Designing a small protein binder for BA75_00955T0

The target is BA75_00955T0 from Komagataella, possibly a single domain of it.

Target sequence: MSKRSNDVEDPPLKRKKVEKSSSYTLYVKNINDKLKPHQLEQQLYYLFSVYGDVVAINCPPKMRGQAFISLSDSNDTIVARNKLQNRVIFGKKLIIEFAKNNSKKIEDSF

Starting binder: SPYTPEEQVSRFLDLRETNPKMPMRKKVEIALDDFGFHSADSAEVLIAIQGKLPKEERKEFLRVLRRIVKARQ

Structure prediction before any mutation:
Amino acid sequence: MSKRSNDVEDPPLKRKKVEKSSSYTLYVKNINDKLKPHQLEQQLYYLFSVYGDVVAINCPPKMRGQAFISLSDSNDTIVARNKLQNRVIFGKKLIIEFAKNNSKKIEDSF
Amino acid sequence: SPYTPEEQVSRFLDLRETNPKMPMRKKVEIALDDFGFHSADSAEVLIAIQGKLPKEERKEFLRVLRRIVKARQ
């Protein structure tokens, strides 16, 4: 049951946007997974929101310490990757790559 | 920065609480100049602040912050 007072914006849920060209996905690795999965998604949402509008966050349960984060603008993804690459966040250095194919992969499987 | 991350968050939230009519741009400028937001380790502060702001204020906070980050870097 929700205990929130509802004054805080929730991160976007995993609801796959049908976007073929307007989102740019970052593949983030080496994430400390001590946080519970939904807390990790929320923390990543807040972190990457500093650089642009986050349109999707996927933390697949089979890919521990990894996440796919999609922003609405390519320049924002470049800035986010450059500013966060190798930075110690949550106790471990983030490793960030541009995920050229991931923005379409899940859409095609369904 | 002369303040710890926890102190930076507290000072920003206190500024917000005691100055409800102050524009967000001014609050963020004060935080940058006085609290040291710009340090390389500010990510945790920015995460924490966002988690404590109501949705409308969070949107404005990000709008202001992104503009400043782009202009200075």

All structures and outcomes here are computed predictions, with nothing measured in a laboratory.

Q: What happens on changing the binder's alanine 43 to glycine, proline 54 to serine and arginine 66 to threonine?

A: Predicted affinity is far lower, and no reliable complex emerges. Threonine is too short and neutral to replace Arg66, which forms a salt bridge with target Asp53 and hydrogen bonds with the target backbone at Ser49 and Gly52. Glycine may also loosen its helix.

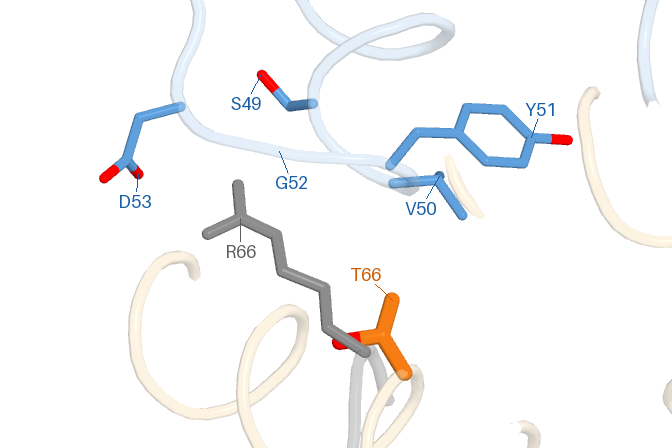
Arginine 66 to threonine near target Ser49, Gly52 and Asp53, overlaid on the parent's pose, with the old side chain gray, the new orange and target residues blue. In every panel, a dashed line is a polar contact in that particular model; the text counts only contacts that most of the models share.

Q: What about proline 54 to arginine, leucine 62 to lysine and arginine 66 to glutamate?

A: This mutant is a much poorer predicted binder, with uncertain placement. Glutamate could repel target Asp53, while lysine brings charge where Leu62 rests against target Ser49.

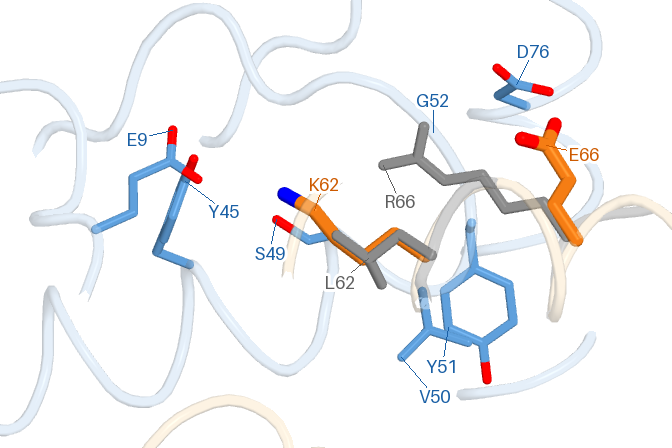
Arginine 66 to glutamate and leucine 62 to lysine near target Ser49 and Asp53, on the parent's pose.

Q: How do leucine 46 to lysine, isoleucine 47 to valine and arginine 58 to methionine fare?

A: They are predicted to be very damaging, leaving no trustworthy pose. In the parent sequence, Leu46 covers target Val50, Ile47 nestles among target Gln43, Tyr46, Leu47 and Phe90, and Arg58 hydrogen bonds to target Ser49. Any of the swaps could be responsible.

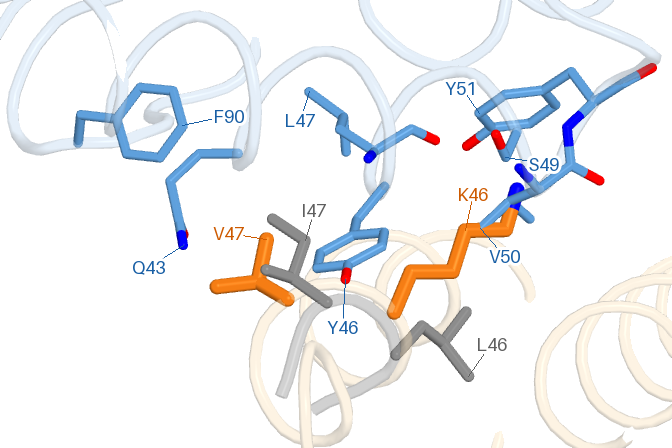
Isoleucine 47 to valine and leucine 46 to lysine near target Tyr46, Val50 and Phe90, on the parent's pose.

Q: What follows from lysine 26 to arginine, leucine 46 to isoleucine and glycine 51 to alanine?

A: The set is expected to reduce affinity sharply, and the binder cannot be placed reliably. Contacts offer little explanation: Lys26 has no lasting target partner, Gly51 only grazes target Tyr46, and position 46 stays hydrophobic.

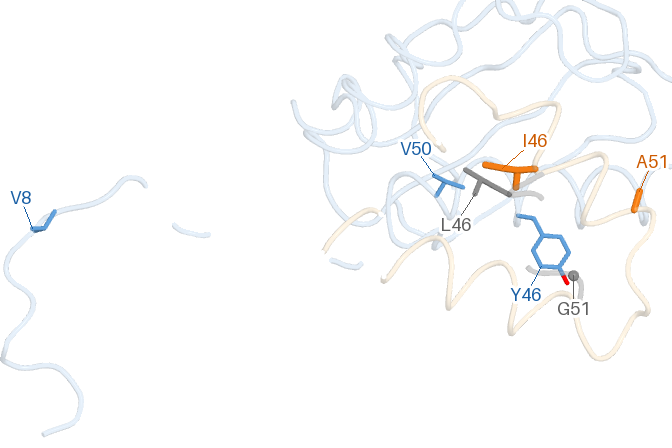
Leucine 46 to isoleucine and glycine 51 to alanine near target Tyr46 and Val50.

Q: What does alanine 43 to leucine do?

A: It is predicted to be helpful. Alanine scarcely reaches target Leu47, Arg87 and Ile89, whereas leucine fits against them all, probably filling a largely hydrophobic gap. This mutant becomes the parent sequence.

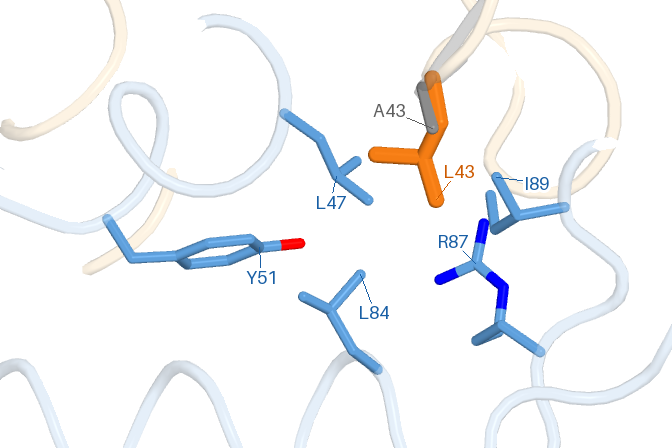
Alanine 43 to leucine near target Leu47, Arg87 and Ile89.

Q: What comes of leucine 43 to tyrosine, glutamate 44 to glutamine and arginine 58 to histidine?

A: Predicted affinity is much lower, with no dependable arrangement. Tyrosine may overfill leucine's space, and histidine lacks the reach of Arg58. The binder's Glu44 only brushes target Phe90.

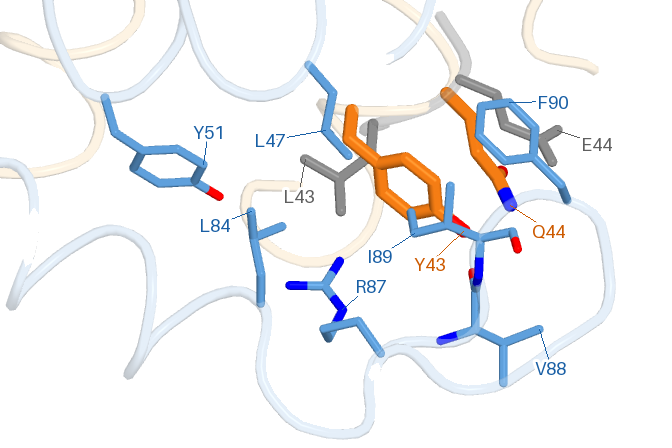
Leucine 43 to tyrosine and glutamate 44 to glutamine near target Leu47, Ile89 and Phe90, on the parent's pose.

Q: What about alanine 40 to valine, isoleucine 47 to valine and glutamine 50 to asparagine?

A: The combination is predicted to be very harmful, and the pose is unresolved. Shortening the binder's Ile47 could leave a cavity, while asparagine may miss the hydrogen bond from Gln50 to the backbone of target Tyr46.

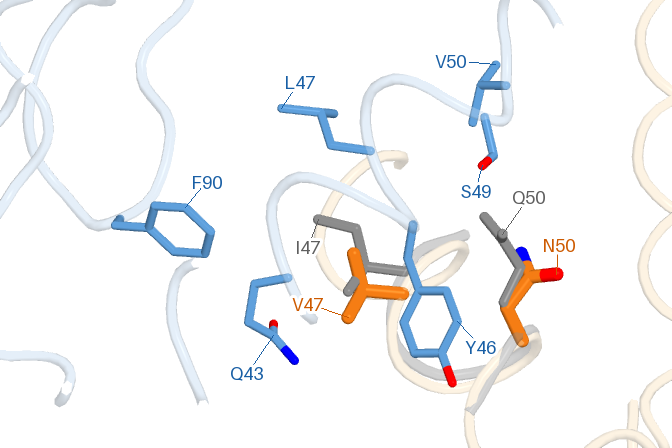
Isoleucine 47 to valine and glutamine 50 to asparagine near target Tyr46 and Phe90, on the parent's pose.

Q: How do glutamine 50 to lysine, glycine 51 to leucine and glutamine 73 to glutamate fare?

A: They give a far poorer predicted binder without a credible pose. Lysine may not reproduce the fit of Gln50 against target Tyr46, and leucine could crowd that ring. The binder's Gln73 is peripheral.

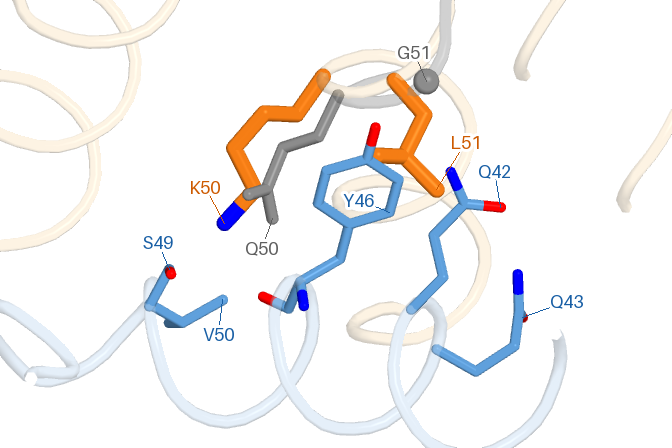
Glutamine 50 to lysine and glycine 51 to leucine near target Tyr46, on the parent's pose.

Q: What happens with glutamate 44 to aspartate, glutamine 50 to tryptophan and lysine 70 to tyrosine?

A: These swaps are expected to reduce affinity greatly, and placement is again unreliable. Tryptophan may be too bulky beside target Tyr46, and tyrosine cannot keep the salt bridge from Lys70 to target Asp76.

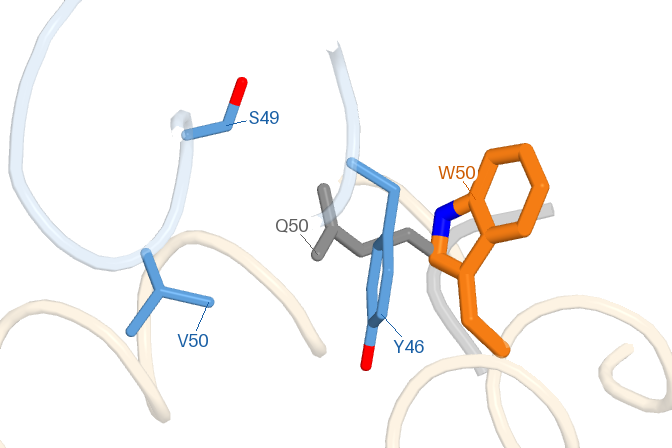
Glutamine 50 to tryptophan near target Tyr46, Ser49 and Val50.

Q: What does arginine 58 to threonine do?

A: It is predicted to be harmful. Arginine lies along target Tyr45 and Tyr46 and hydrogen bonds to target Ser49, while threonine keeps only the Tyr46 contact. The binder shifts, gaining a salt bridge from its Asp41 to target Arg87 but losing packing at its Leu43 and Ile47. Arginine's length and polar tip seem to hold the pose.

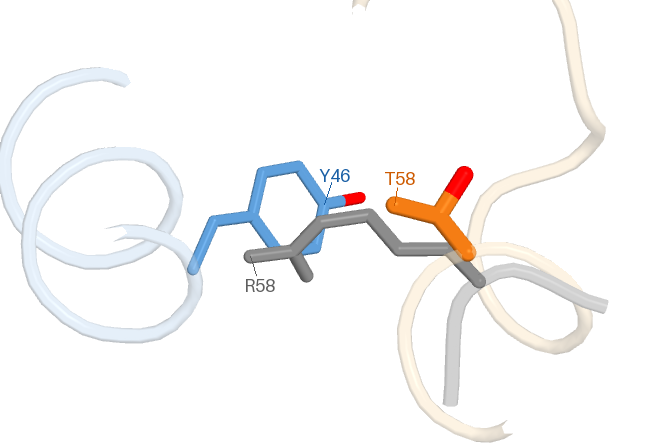
Arginine 58 to threonine near target Tyr46, with the parent overlaid on the new pose.

Q: What about lysine 70 to alanine?

A: This swap is predicted to be harmless, although it removes the salt bridge to target Asp76. That pairing apparently contributes little. The parent sequence stays.

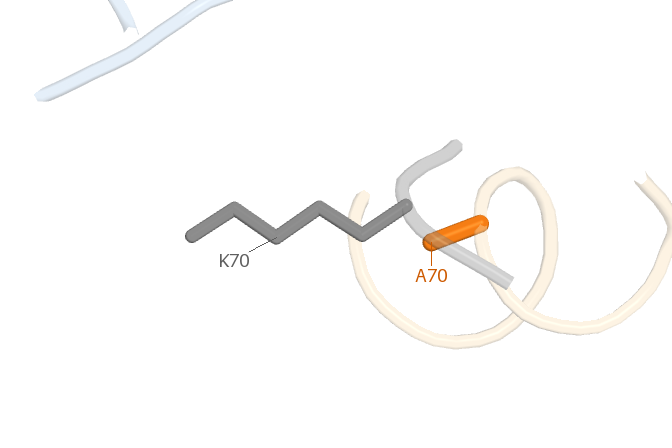
Lysine 70 to alanine, with the parent overlaid on the new pose and no target residue close enough to draw.

Q: What follows from isoleucine 47 to phenylalanine, arginine 66 to lysine and valine 69 to isoleucine?

A: Predicted affinity is far lower, with no convincing complex. The larger residues could crowd the binder's Ile47 site or target Tyr51, which Val69 touches. Lysine keeps the charge of Arg66 but lacks its branched hydrogen-bonding tip.

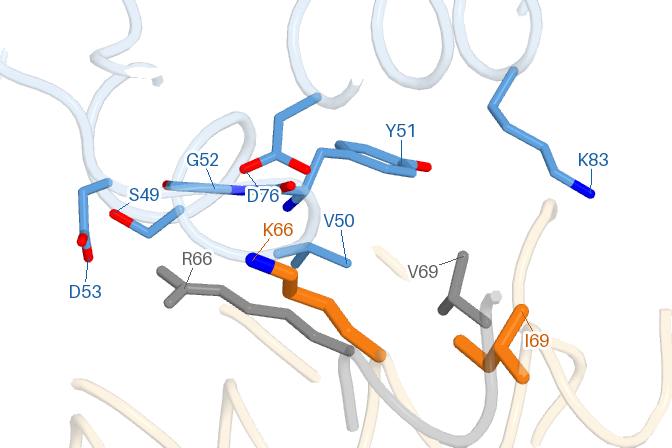
Arginine 66 to lysine and valine 69 to isoleucine near target Tyr51 and Asp53, on the parent's pose.

Q: How do alanine 40 to aspartate, lysine 55 to glycine and arginine 72 to asparagine fare?

A: Together they are expected to enhance affinity. Where alanine only skims target Arg87, aspartate forms a salt bridge and also meets target Val88. The binder's Leu43 and Glu44 gain packing, Gly55 has no steady partner, and Asn72 grazes target Lys83. The charge pairing is a plausible cause, though not isolated. All three swaps enter the parent sequence.

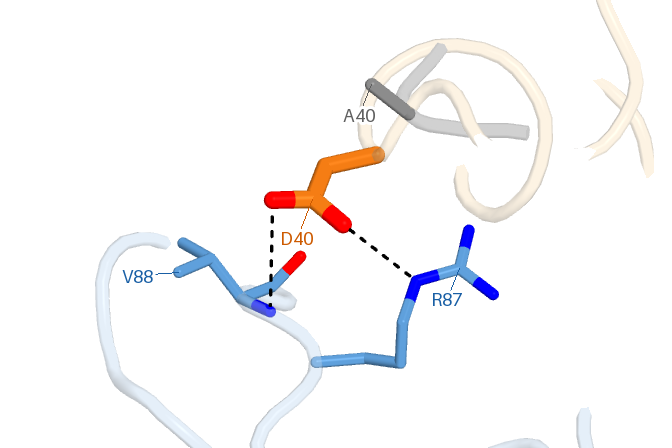
Alanine 40 to aspartate near target Arg87 and Val88.

Q: What does serine 39 to aspartate do?

A: It is predicted to be tolerated, without gain, and is not kept. This loop residue hydrogen bonds to target Arg87 through its backbone, which either amino acid can do.

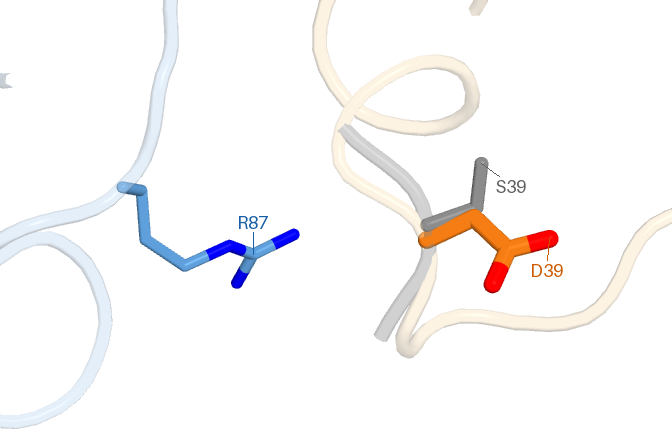
Serine 39 to aspartate near target Arg87.

Q: What comes of histidine 38 to leucine, aspartate 41 to glutamate and glycine 51 to alanine?

A: Predicted affinity is about the same. Alanine settles against target Tyr46, but position 38 loses its faint touch on target Arg87, and the binder's Leu43 and Glu44 shed their added packing. These effects may cancel, and the parent sequence stays.

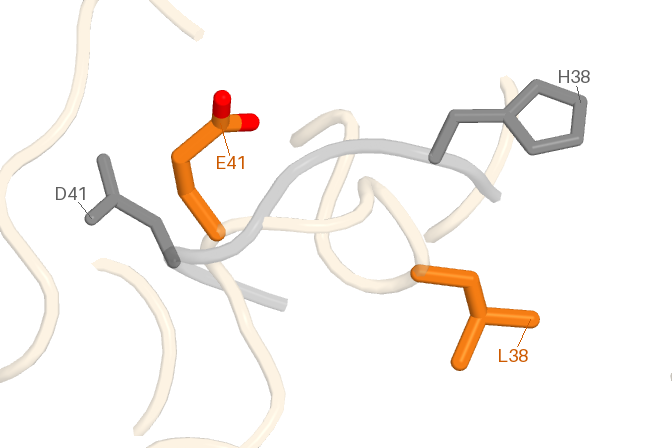
Histidine 38 to leucine and aspartate 41 to glutamate, with the parent overlaid on the new pose and no target residue close enough to draw.

Q: What about aspartate 40 to glutamate, isoleucine 47 to valine and arginine 66 to lysine?

A: The set is predicted to be severely damaging, leaving the pose in doubt. Each swap is conservative, but together they alter the reach of side chains facing target Arg87, Phe90 and Asp53, suggesting that shape matters alongside chemistry.

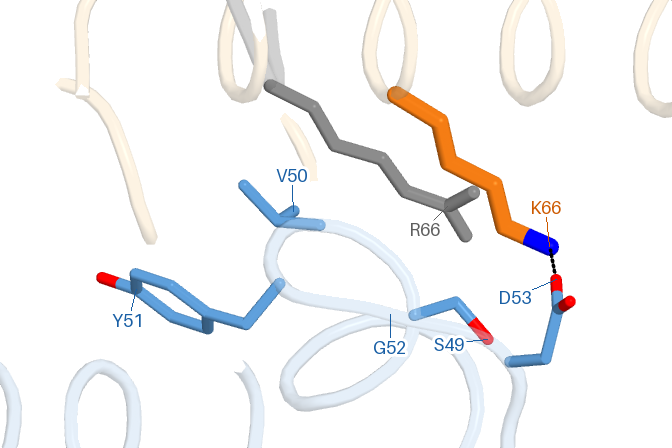
Arginine 66 to lysine near target Ser49, Gly52 and Asp53.

Q: What happens with phenylalanine 35 to proline, glycine 51 to alanine and glutamate 56 to lysine?

A: This mutant is a better predicted binder and becomes the parent sequence. Alanine adds packing against target Tyr46 and may steady its helix, while the binder's Lys70 loses its salt bridge. Positions 35 and 56 have no lasting target contacts, but since Ala51 brings no net gain in the earlier set, they may help indirectly.

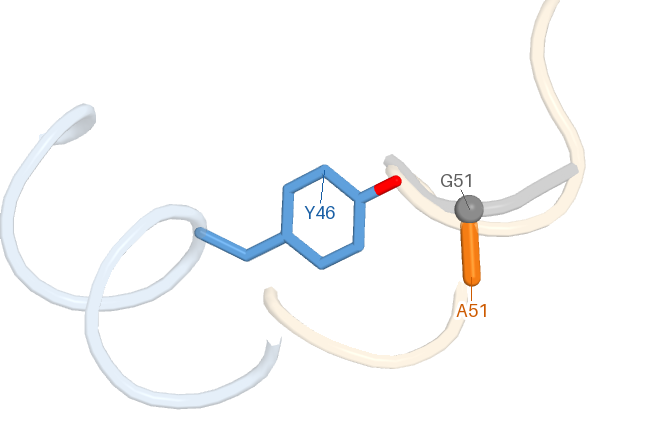
Glycine 51 to alanine near target Tyr46.

Q: How do aspartate 40 to tyrosine, leucine 43 to phenylalanine and leucine 62 to tyrosine fare?

A: They are predicted to be very harmful. Tyr40 gives up the salt bridge to target Arg87, and Phe43 loses contact with that arginine. Tyr62 meets target Tyr46 and Val50, but the binder's Ile47 loses packing and its Gln50 loses the backbone hydrogen bond. The rings may prop the surfaces apart.

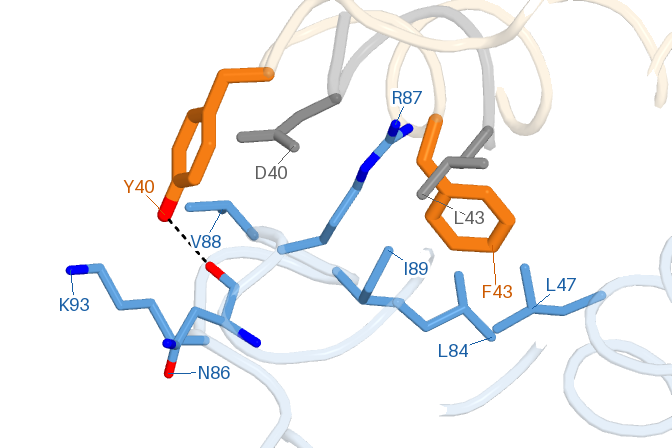
Leucine 43 to phenylalanine and aspartate 40 to tyrosine near target Leu47, Arg87 and Ile89.

Q: What does leucine 46 to isoleucine do?

A: It is predicted to be harmless and is not carried forward. Both side chains cover target Val50, and the binder's Leu62 now touches it too. With Ala51 also accommodated, the earlier loss involving these swaps may reflect lysine 26 to arginine or the different parent sequence.

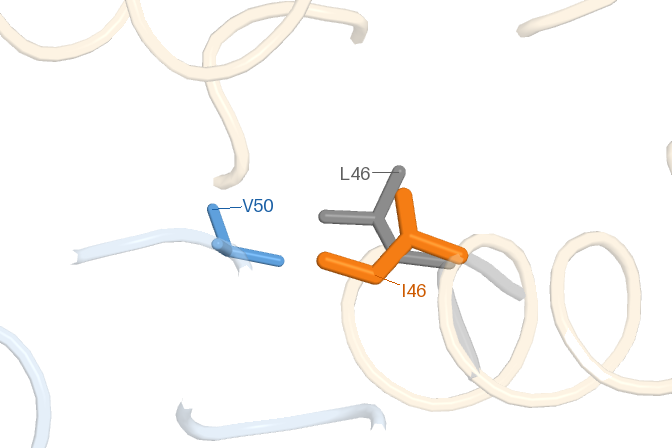
Leucine 46 to isoleucine near target Val50.

The best design combines Pro35, Asp40, Leu43, Ala51, Gly55, Lys56 and Asn72. It is a far better predicted binder than the start, with a confidently modelled interface.

Final binder: SPYTPEEQVSRFLDLRETNPKMPMRKKVEIALDDPGFHSDDSLEVLIAIQAKLPGKERKEFLRVLRRIVKANQ

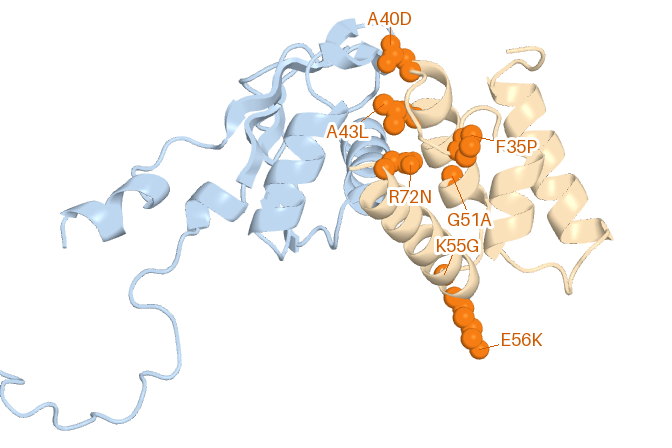
The final complex, with the target pale blue, the binder pale orange and side chains that differ from the start as orange spheres.

The predictions favor medium-sized aliphatic side chains against the target's hydrophobic surface: Leu43 against target Leu47 and Ile89, Ile47 against target Tyr46, Leu47 and Phe90, and leucine or isoleucine at 46 over target Val50. The binder's Leu62, Leu65 and Val69 extend this cover, and Ala51 fits beside target Tyr46.

Around that core, they favor polar groups with matching reach: Asp40 for target Arg87, Gln50 for the backbone of target Tyr46, Arg58 for target Ser49, and Arg66 for target Asp53 and the nearby backbone. Binder positions 39 and 70 are more forgiving.

The predictions argue against shortening Arg58, placing aromatic rings at binder position 43, or replacing Ile47, Gln50 or Arg66, even conservatively. Only the first of these warnings rests on a swap tested alone.